Side-chain changes in a minibinder against a halobacterial PadR family transcriptional regulator

Target sequence: MSGKWLRSGLRRDICVVVAGADEPTAQECKAALESRYDDRIEPKTFYGALDALTDAGYLDQWADGLHDRYRLTDAGKRTLREQYAWMRDILD

Starting binder, 67 residues: DNLTPEEAAELEAAALRLYESLDPKMVERIQAAMREEGLDPNDPEGIIEWLGGVVEFVAMAEEAVNQ

Co-folded model of the target and the binder:
Amino acid sequence: MSGKWLRSGLRRDICVVVAGADEPTAQECKAALESRYDDRIEPKTFYGALDALTDAGYLDQWADGLHDRYRLTDAGKRTLREQYAWMRDILD
Amino acid sequence: DNLTPEEAAELEAAALRLYESLDPKMVERIQAAMREEGLDPNDPEGIIEWLGGVVEFVAMAEEAVNQ
């Protein structure tokens, strides 16, 4: 089922996109994930996930002109690494 | 296309083998994650769907490190 995505997976996948890009905007993150999923992400769901990650302390957000930019906090990096290690272990 | 009956049986067997091969604590963690997604952890198709998401996440994470 190409392009299908899981909702809780959206939050972890956002963290991956942010980690791999250079301080991306929200729109850059959304486009990258939609391209990867080959499917659209409902805007309320996507921006809700960004807000949840920011509120939880996993992302920093700041204004850069007309757009907000994001980066992982230290907590976000640690959580992403833990999730990766756990999920890599499942696939081994 | 939908899976053939043979393909569905193969995936069910693989999903059950996965649970049998994992430490019970790991199985518990997987099942909790699946429930957060609204997936039934006793449904082989749900397990396969969840694993597909895990494979994609790992692939994206490894690509990000290599780029």
């Amino acid at each position: 089922m190409s392009g299908k995505w899981l909702r809780s997976g959206l939050r972890r996948d956002i963290c991956v996109v942010v980690a791999g890009a250079d301080e991306p905007t929200a729109q850059e993150c959304k486009a990258a994930l939609e391209s990867r999923y080959d499917d659209r992400i409902e805007p309320k769901t996507f921006y809700g996930a960004l807000d949840a990650l920011t509120d939880a302390g996993y992302l920093d957000q700041w204004a850069d002109g007309l757009h907000d930019r994001y980066r992982l906090t230290d907590a976000g990096k640690r959580t992403l690494r833990e999730q990766y290690a756990w999920m890599r272990d499942i696939l081994d | 296309d939908n899976l053939t009956p043979e393909e569905a049986a193969e995936l069910e067997a693989a999903a059950l083998r996965l649970y049998e091969s994992l430490d019970p604590k790991m199985v518990e963690r997987i099942q909790a994650a699946m429930r957060e997604e609204g997936l039934d952890p006793n449904d082989p198709e749900g397990i396969i769907e969840w694993l597909g998401g895990v494979v994609e996440f790992v692939a994206m994470a490894e690509e990000a490190v290599n780029q």

The site on this PadR family regulator was mostly helical. It combined a hydrophobic surface, including target V16, L80, Y84, W86, M87, I90 and L91, with charged residues such as R12, D13, R36 and R88. In the starting binder, helix 3 laid W50, V54, V55, F57, V58, M60 and A61 across that surface, while its E56, E62 and E63 formed salt bridges to target arginines. Binder helix 2 covered target W86 and I90 with M26, R29 and I30, and reached target S8 with E37.

All structures and outcomes here came from computational prediction, and none was measured. Each candidate was made from the best design so far and compared with it.

The first candidate, N66F, was set against the starting design and was predicted to bind more tightly. Binder N66, in the loop after helix 3, had made no lasting contact, whereas the phenylalanine lay against target L80, R81 and Y84. Binder V65 also reached target A19, while binder M26 left target I90. The ring probably helped by extending the hydrophobic interface, and N66F was carried forward.

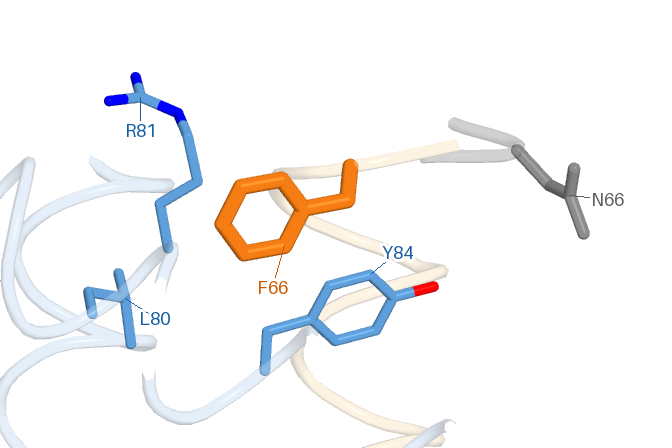
N66F beside target L80, R81 and Y84, with the old binder laid onto the new pose, the old side chain gray, the new one orange and target residues blue. Each close-up shows one of several predicted models, with close polar atoms joined by dashes; some don't hold up in repeat predictions, and the text doesn't count them.

The binder was next changed by L51Y, and what followed was a large predicted loss of binding. Binder L51, in helix 3, had only grazed target I90, yet with tyrosine the binder could not be placed reliably. That slight contact did not explain so large a loss, though the bigger, more polar ring may have disturbed nearby packing.

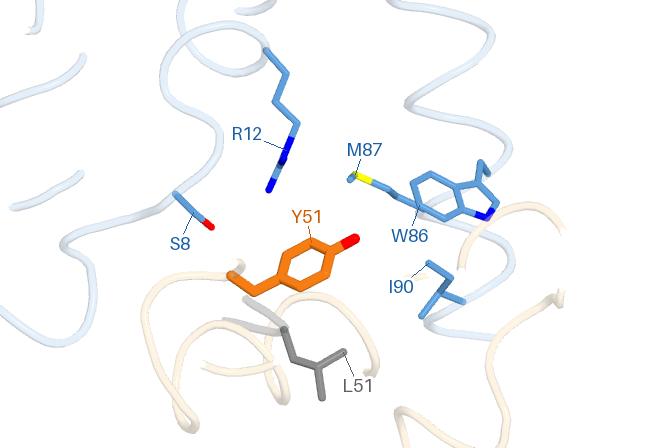
L51Y laid onto the earlier design's pose, with target S8, R12, W86, M87 and I90.

With D1S, predicted binding improved. The aspartate at the binder's N terminus had brushed target M1, and the serine had no consistent partner. Elsewhere, binder E37 lost its hydrogen bonds to target S8 and the backbone of G9. These contacts did not account for the gain. D1S was kept alongside N66F.

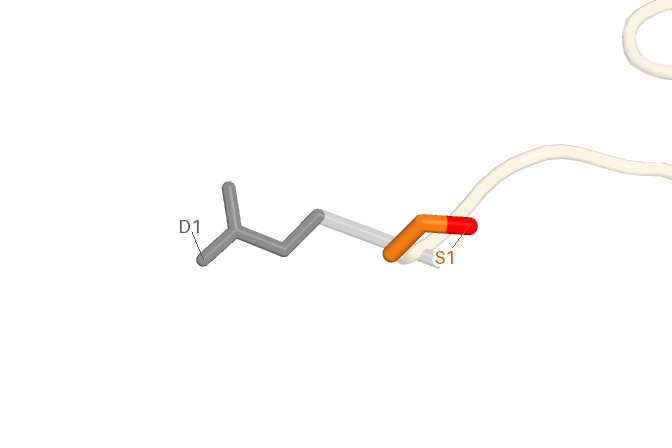
D1S with the old binder laid onto the new pose and no target residue near enough to draw.

Binding after F57Q was predicted to be far weaker. From binder helix 3, F57 had nestled among target R12, V16, L80, Q83, Y84 and M87, and the glutamine variant gave no dependable bound structure. A smaller, polar amide probably could not replace the broad nonpolar face of the ring in this pocket.

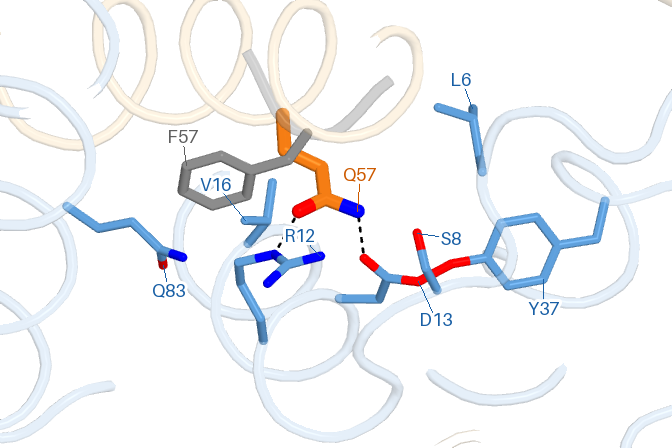
F57Q with nearby target residues, including R12, D13, V16 and Q83.

The M60L candidate was expected to bind about as well as the best design so far. Leucine at this helix 3 position met target D13, V16 and R36 just as methionine had, although binder E56 stopped resting against R36. Either medium-sized hydrophobic side chain seemed adequate, and M60 stayed.

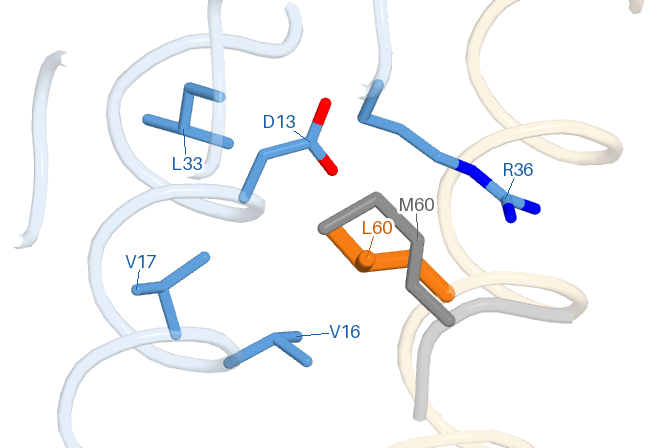
M60L with target D13, V16, V17, L33 and R36.

The computed effect of A33G on binding was negative. Binder A33, in helix 2, had lightly touched target W86, and glycine held no steady contact. Losing the methyl group removed a little nonpolar surface, and glycine's flexibility may also have made the helix less stable.

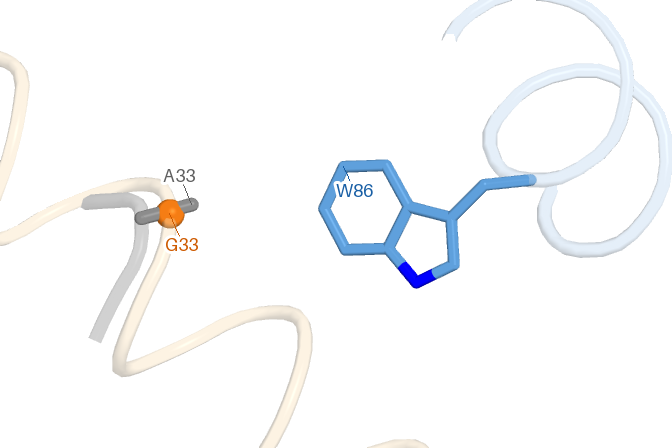
A33G beside target W86.

The E62W candidate, compared with the best design so far, was predicted to bind far more weakly. Binder E62, in helix 3, had lain against target Y84, hydrogen-bonded to it and formed a salt bridge with target R88. With tryptophan, no trustworthy complex emerged. The bulky, rigid ring may have fitted poorly beside those residues.

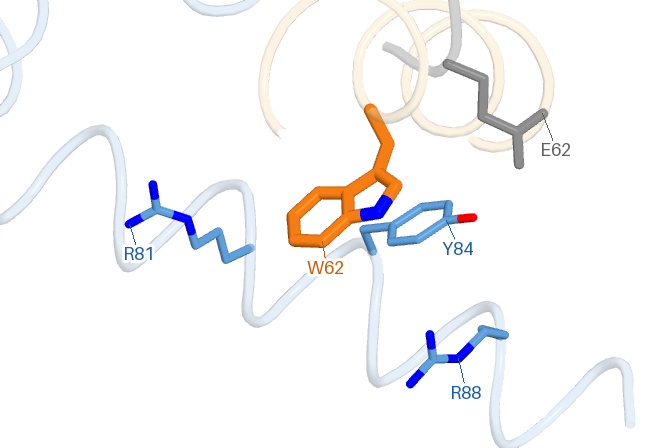
E62W with target R81, Y84 and R88.

The change E56D brought no net effect on predicted binding. Binder E56, in helix 3, had packed against target R36 and formed a salt bridge with it, while the shorter aspartate scarcely reached it. Binder E37 regained its hydrogen bond to target S8. The bridge was apparently dispensable or its loss was offset, and the change was not kept.

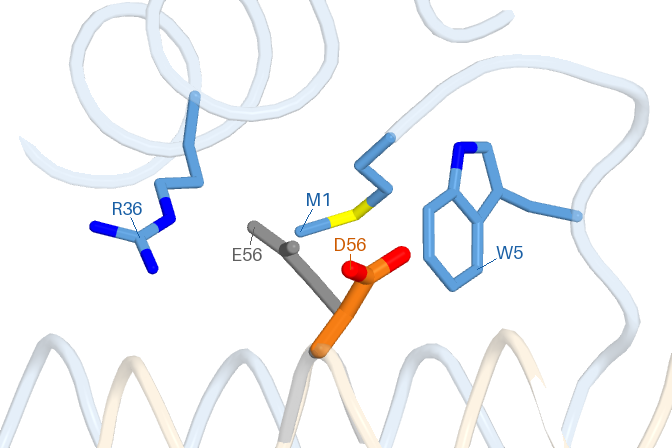
E56D with target M1, W5 and R36.

With E49Q, modelled binding held steady. Binder E49, in helix 3, had rested on W5 in a target loop, and glutamine made only a glancing contact there. Neither the negative charge nor the closer packing seemed to contribute much, and E49 remained.

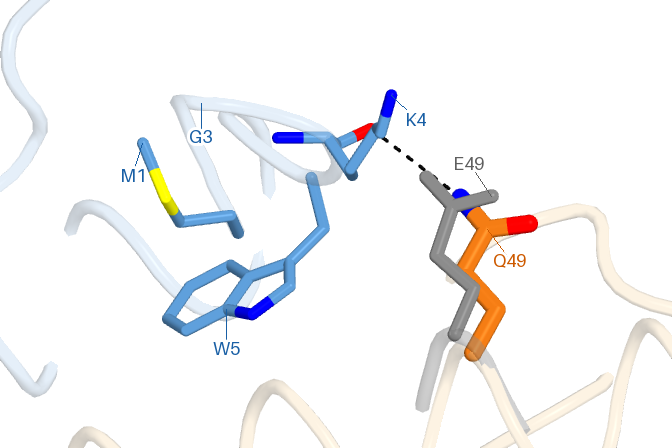
E49Q with target M1, G3, K4 and W5.

Binding after A33S was computed to be about the same. The serine sat more fully against target W86 than alanine had. Binder W50 gained contact with target M87, while binder E37 lost its packing against target S8. Taken with the glycine result, this suggested that a small side chain, polar or not, served better than none. Alanine was retained.

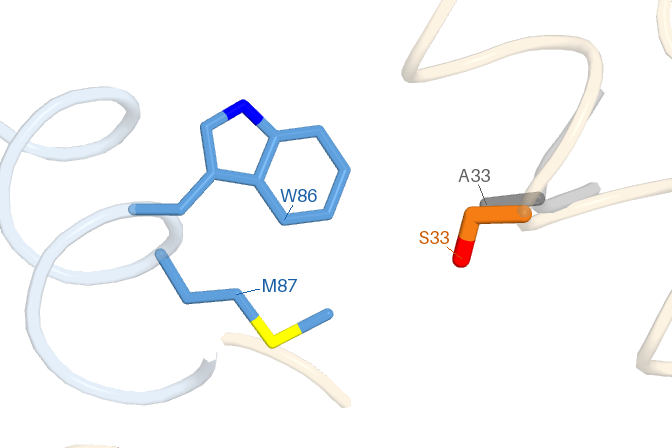
A33S beside target W86 and M87.

The E62K candidate was expected to bind as well as the best design so far. Lysine gave up the hydrogen bond to target Y84 and the salt bridge to target R88 but still lay along Y84, and binder A33 settled against target W86. Since even a reversed charge was tolerated, a slender, flexible chain against the tyrosine probably mattered more than those polar bonds. The change was not carried forward.

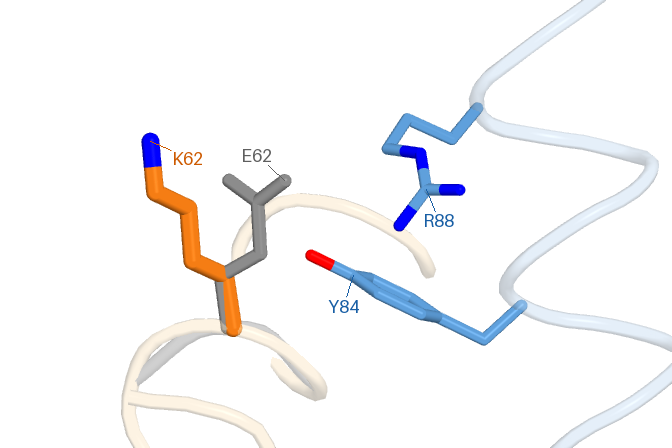
E62K beside target Y84 and R88.

The predicted effect of E62I on binding was strongly negative. Where glutamate had engaged target Y84 and R88, isoleucine left the binder's placement uncertain. Loss of the salt bridge alone was an unlikely cause, because lysine lacked it too. Branched isoleucine and bulky tryptophan both lacked the flexible stem and charged tip of glutamate and lysine, and either feature may have mattered.

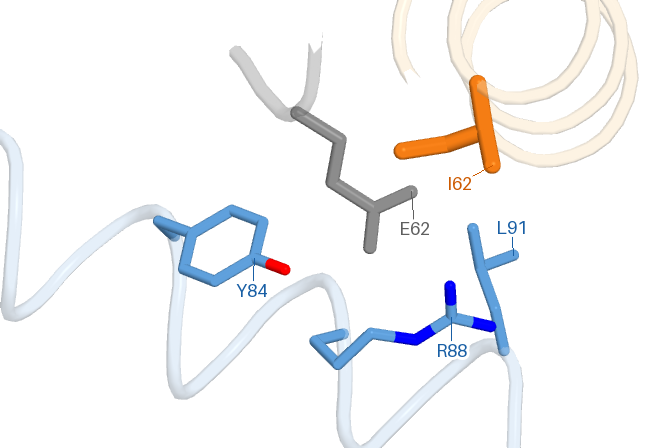
E62I laid onto the earlier design's pose, with target Y84, R88 and L91.

Set against the best design so far, the F57Y candidate was predicted to bind more weakly. Tyrosine kept the phenylalanine's contacts with target R12, V16, L80, Q83, Y84 and M87, though binder E56 no longer packed against target R36. Burying a hydroxyl probably carried a cost. That fitted the larger predicted loss with glutamine, which both added polarity and removed the ring.

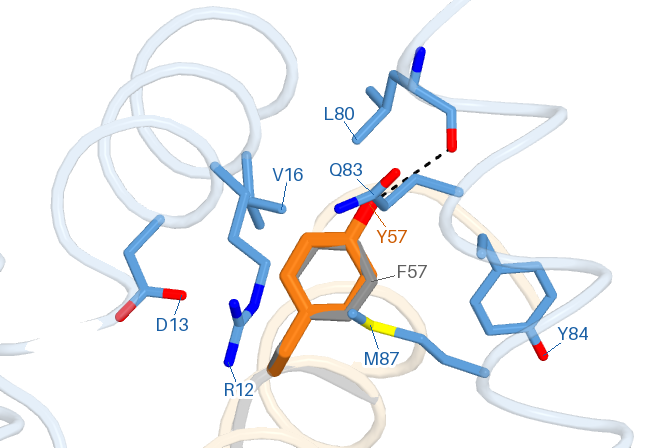
F57Y among target R12, D13, V16, L80, Q83, Y84 and M87.

The binder was changed by L11F, and predicted binding was enhanced. Neither side chain at this helix 1 position made a sustained target contact. Elsewhere, binder W50 gained packing against target M87, and binder E37 exchanged its packing against target S8 for a hydrogen bond. No direct contact explained the result, but the larger ring may have adjusted how the binder's helices sat together. L11F joined N66F and D1S.

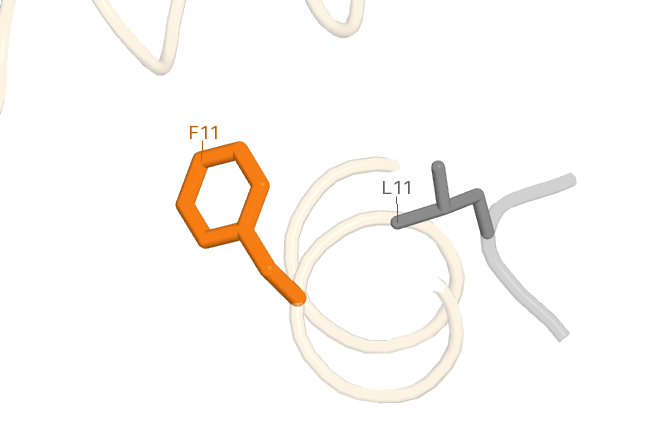
L11F with the old binder laid onto the new pose and no target residue close enough to show.

With A59M, predicted binding was essentially unchanged. Binder A59, in helix 3, had only skimmed target R36, and methionine did no more, although binder E37 again packed against target S8. The extra length appeared to find no useful surface, and A59 stayed.

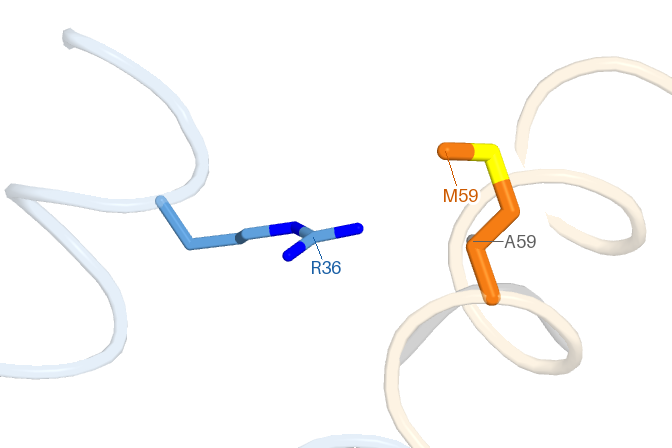
A59M beside target R36.

Binding after I30Y was modelled as weaker. Binder I30, in helix 2, had leaned on target I90, and tyrosine reached both I90 and W86. However, binder M26 lost the contact with target I90 that it had by then recovered, and binder W50 lost its packing against target W86 and M87. The large ring seemed to gain its own contact by crowding out its neighbours.

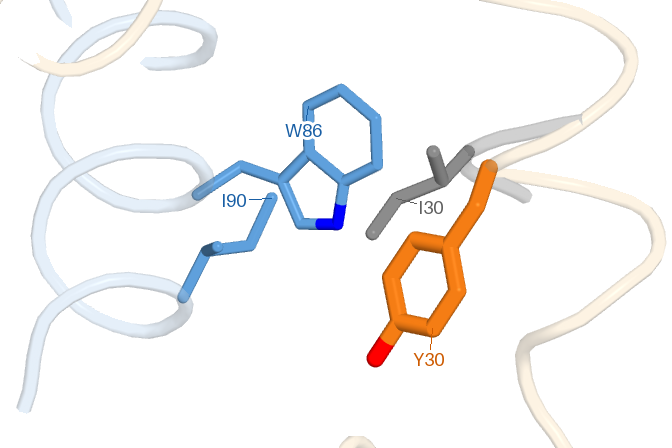
I30Y beside target W86 and I90.

The E56M candidate was expected to bind about as tightly as the best design so far. Methionine preserved the packing against target R36 without the salt bridge, and binder E49 lost its packing against target W5. As with aspartate, the bridge from this position appeared optional, perhaps because binder E63 also paired with target R36. The change was not kept.

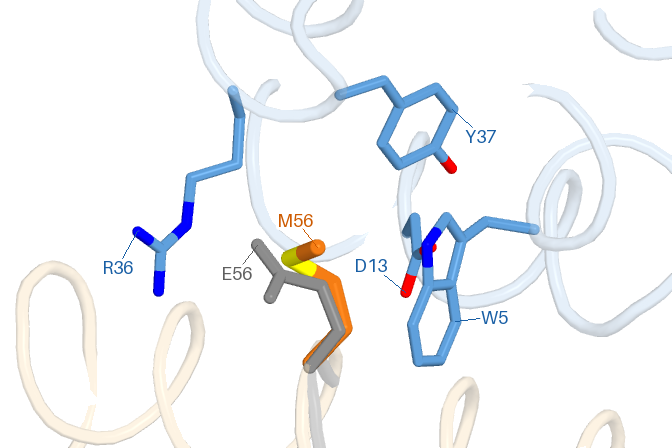
E56M with target W5, D13, R36 and Y37.

The best design overall carried D1S, L11F and N66F and was predicted to bind far better than the start. Its interface was modelled with confidence. In that complex, binder S1 hydrogen-bonded to target D38, a contact not seen when the serine was introduced, and binder E37 hydrogen-bonded to target S8 and the G9 backbone while forming a salt bridge with target R12.

Final binder sequence: SNLTPEEAAEFEAAALRLYESLDPKMVERIQAAMREEGLDPNDPEGIIEWLGGVVEFVAMAEEAVFQ

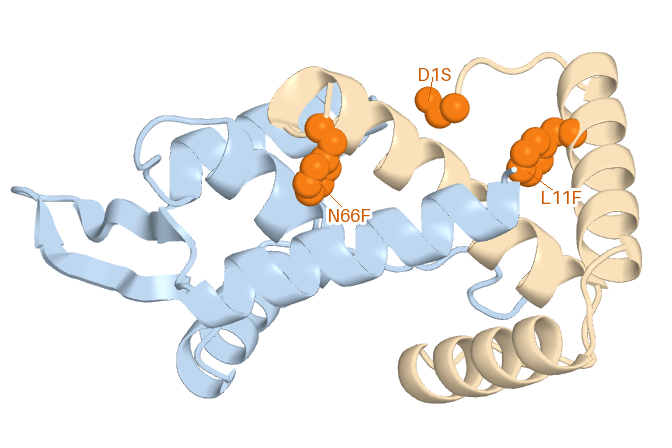
The whole final complex, with the target pale blue, the binder pale orange and the side chains that differ from the start as orange spheres.

For this target, the predictions favored a hydrophobic face on binder helix 3, built around phenylalanine at 57 and supported by W50, V54, V55, V58 and A61, which were never varied. Methionine or leucine suited binder position 60, and phenylalanine at 66 extended the face over target L80, R81 and Y84. Binder position 62 did best with a flexible, charged chain of either sign against target Y84. Near target W86 and I90, the predictions preferred isoleucine to tyrosine at binder position 30, and alanine or serine to glycine at 33. They also favored binder S1 and F11, for less evident reasons, while binder positions 49, 56 and 59 tolerated the changes tried. The choices they most strongly disfavored in the binder were tyrosine at 51, glutamine at 57, and tryptophan or isoleucine at 62, and even an added hydroxyl on the ring at 57 weakened predicted binding.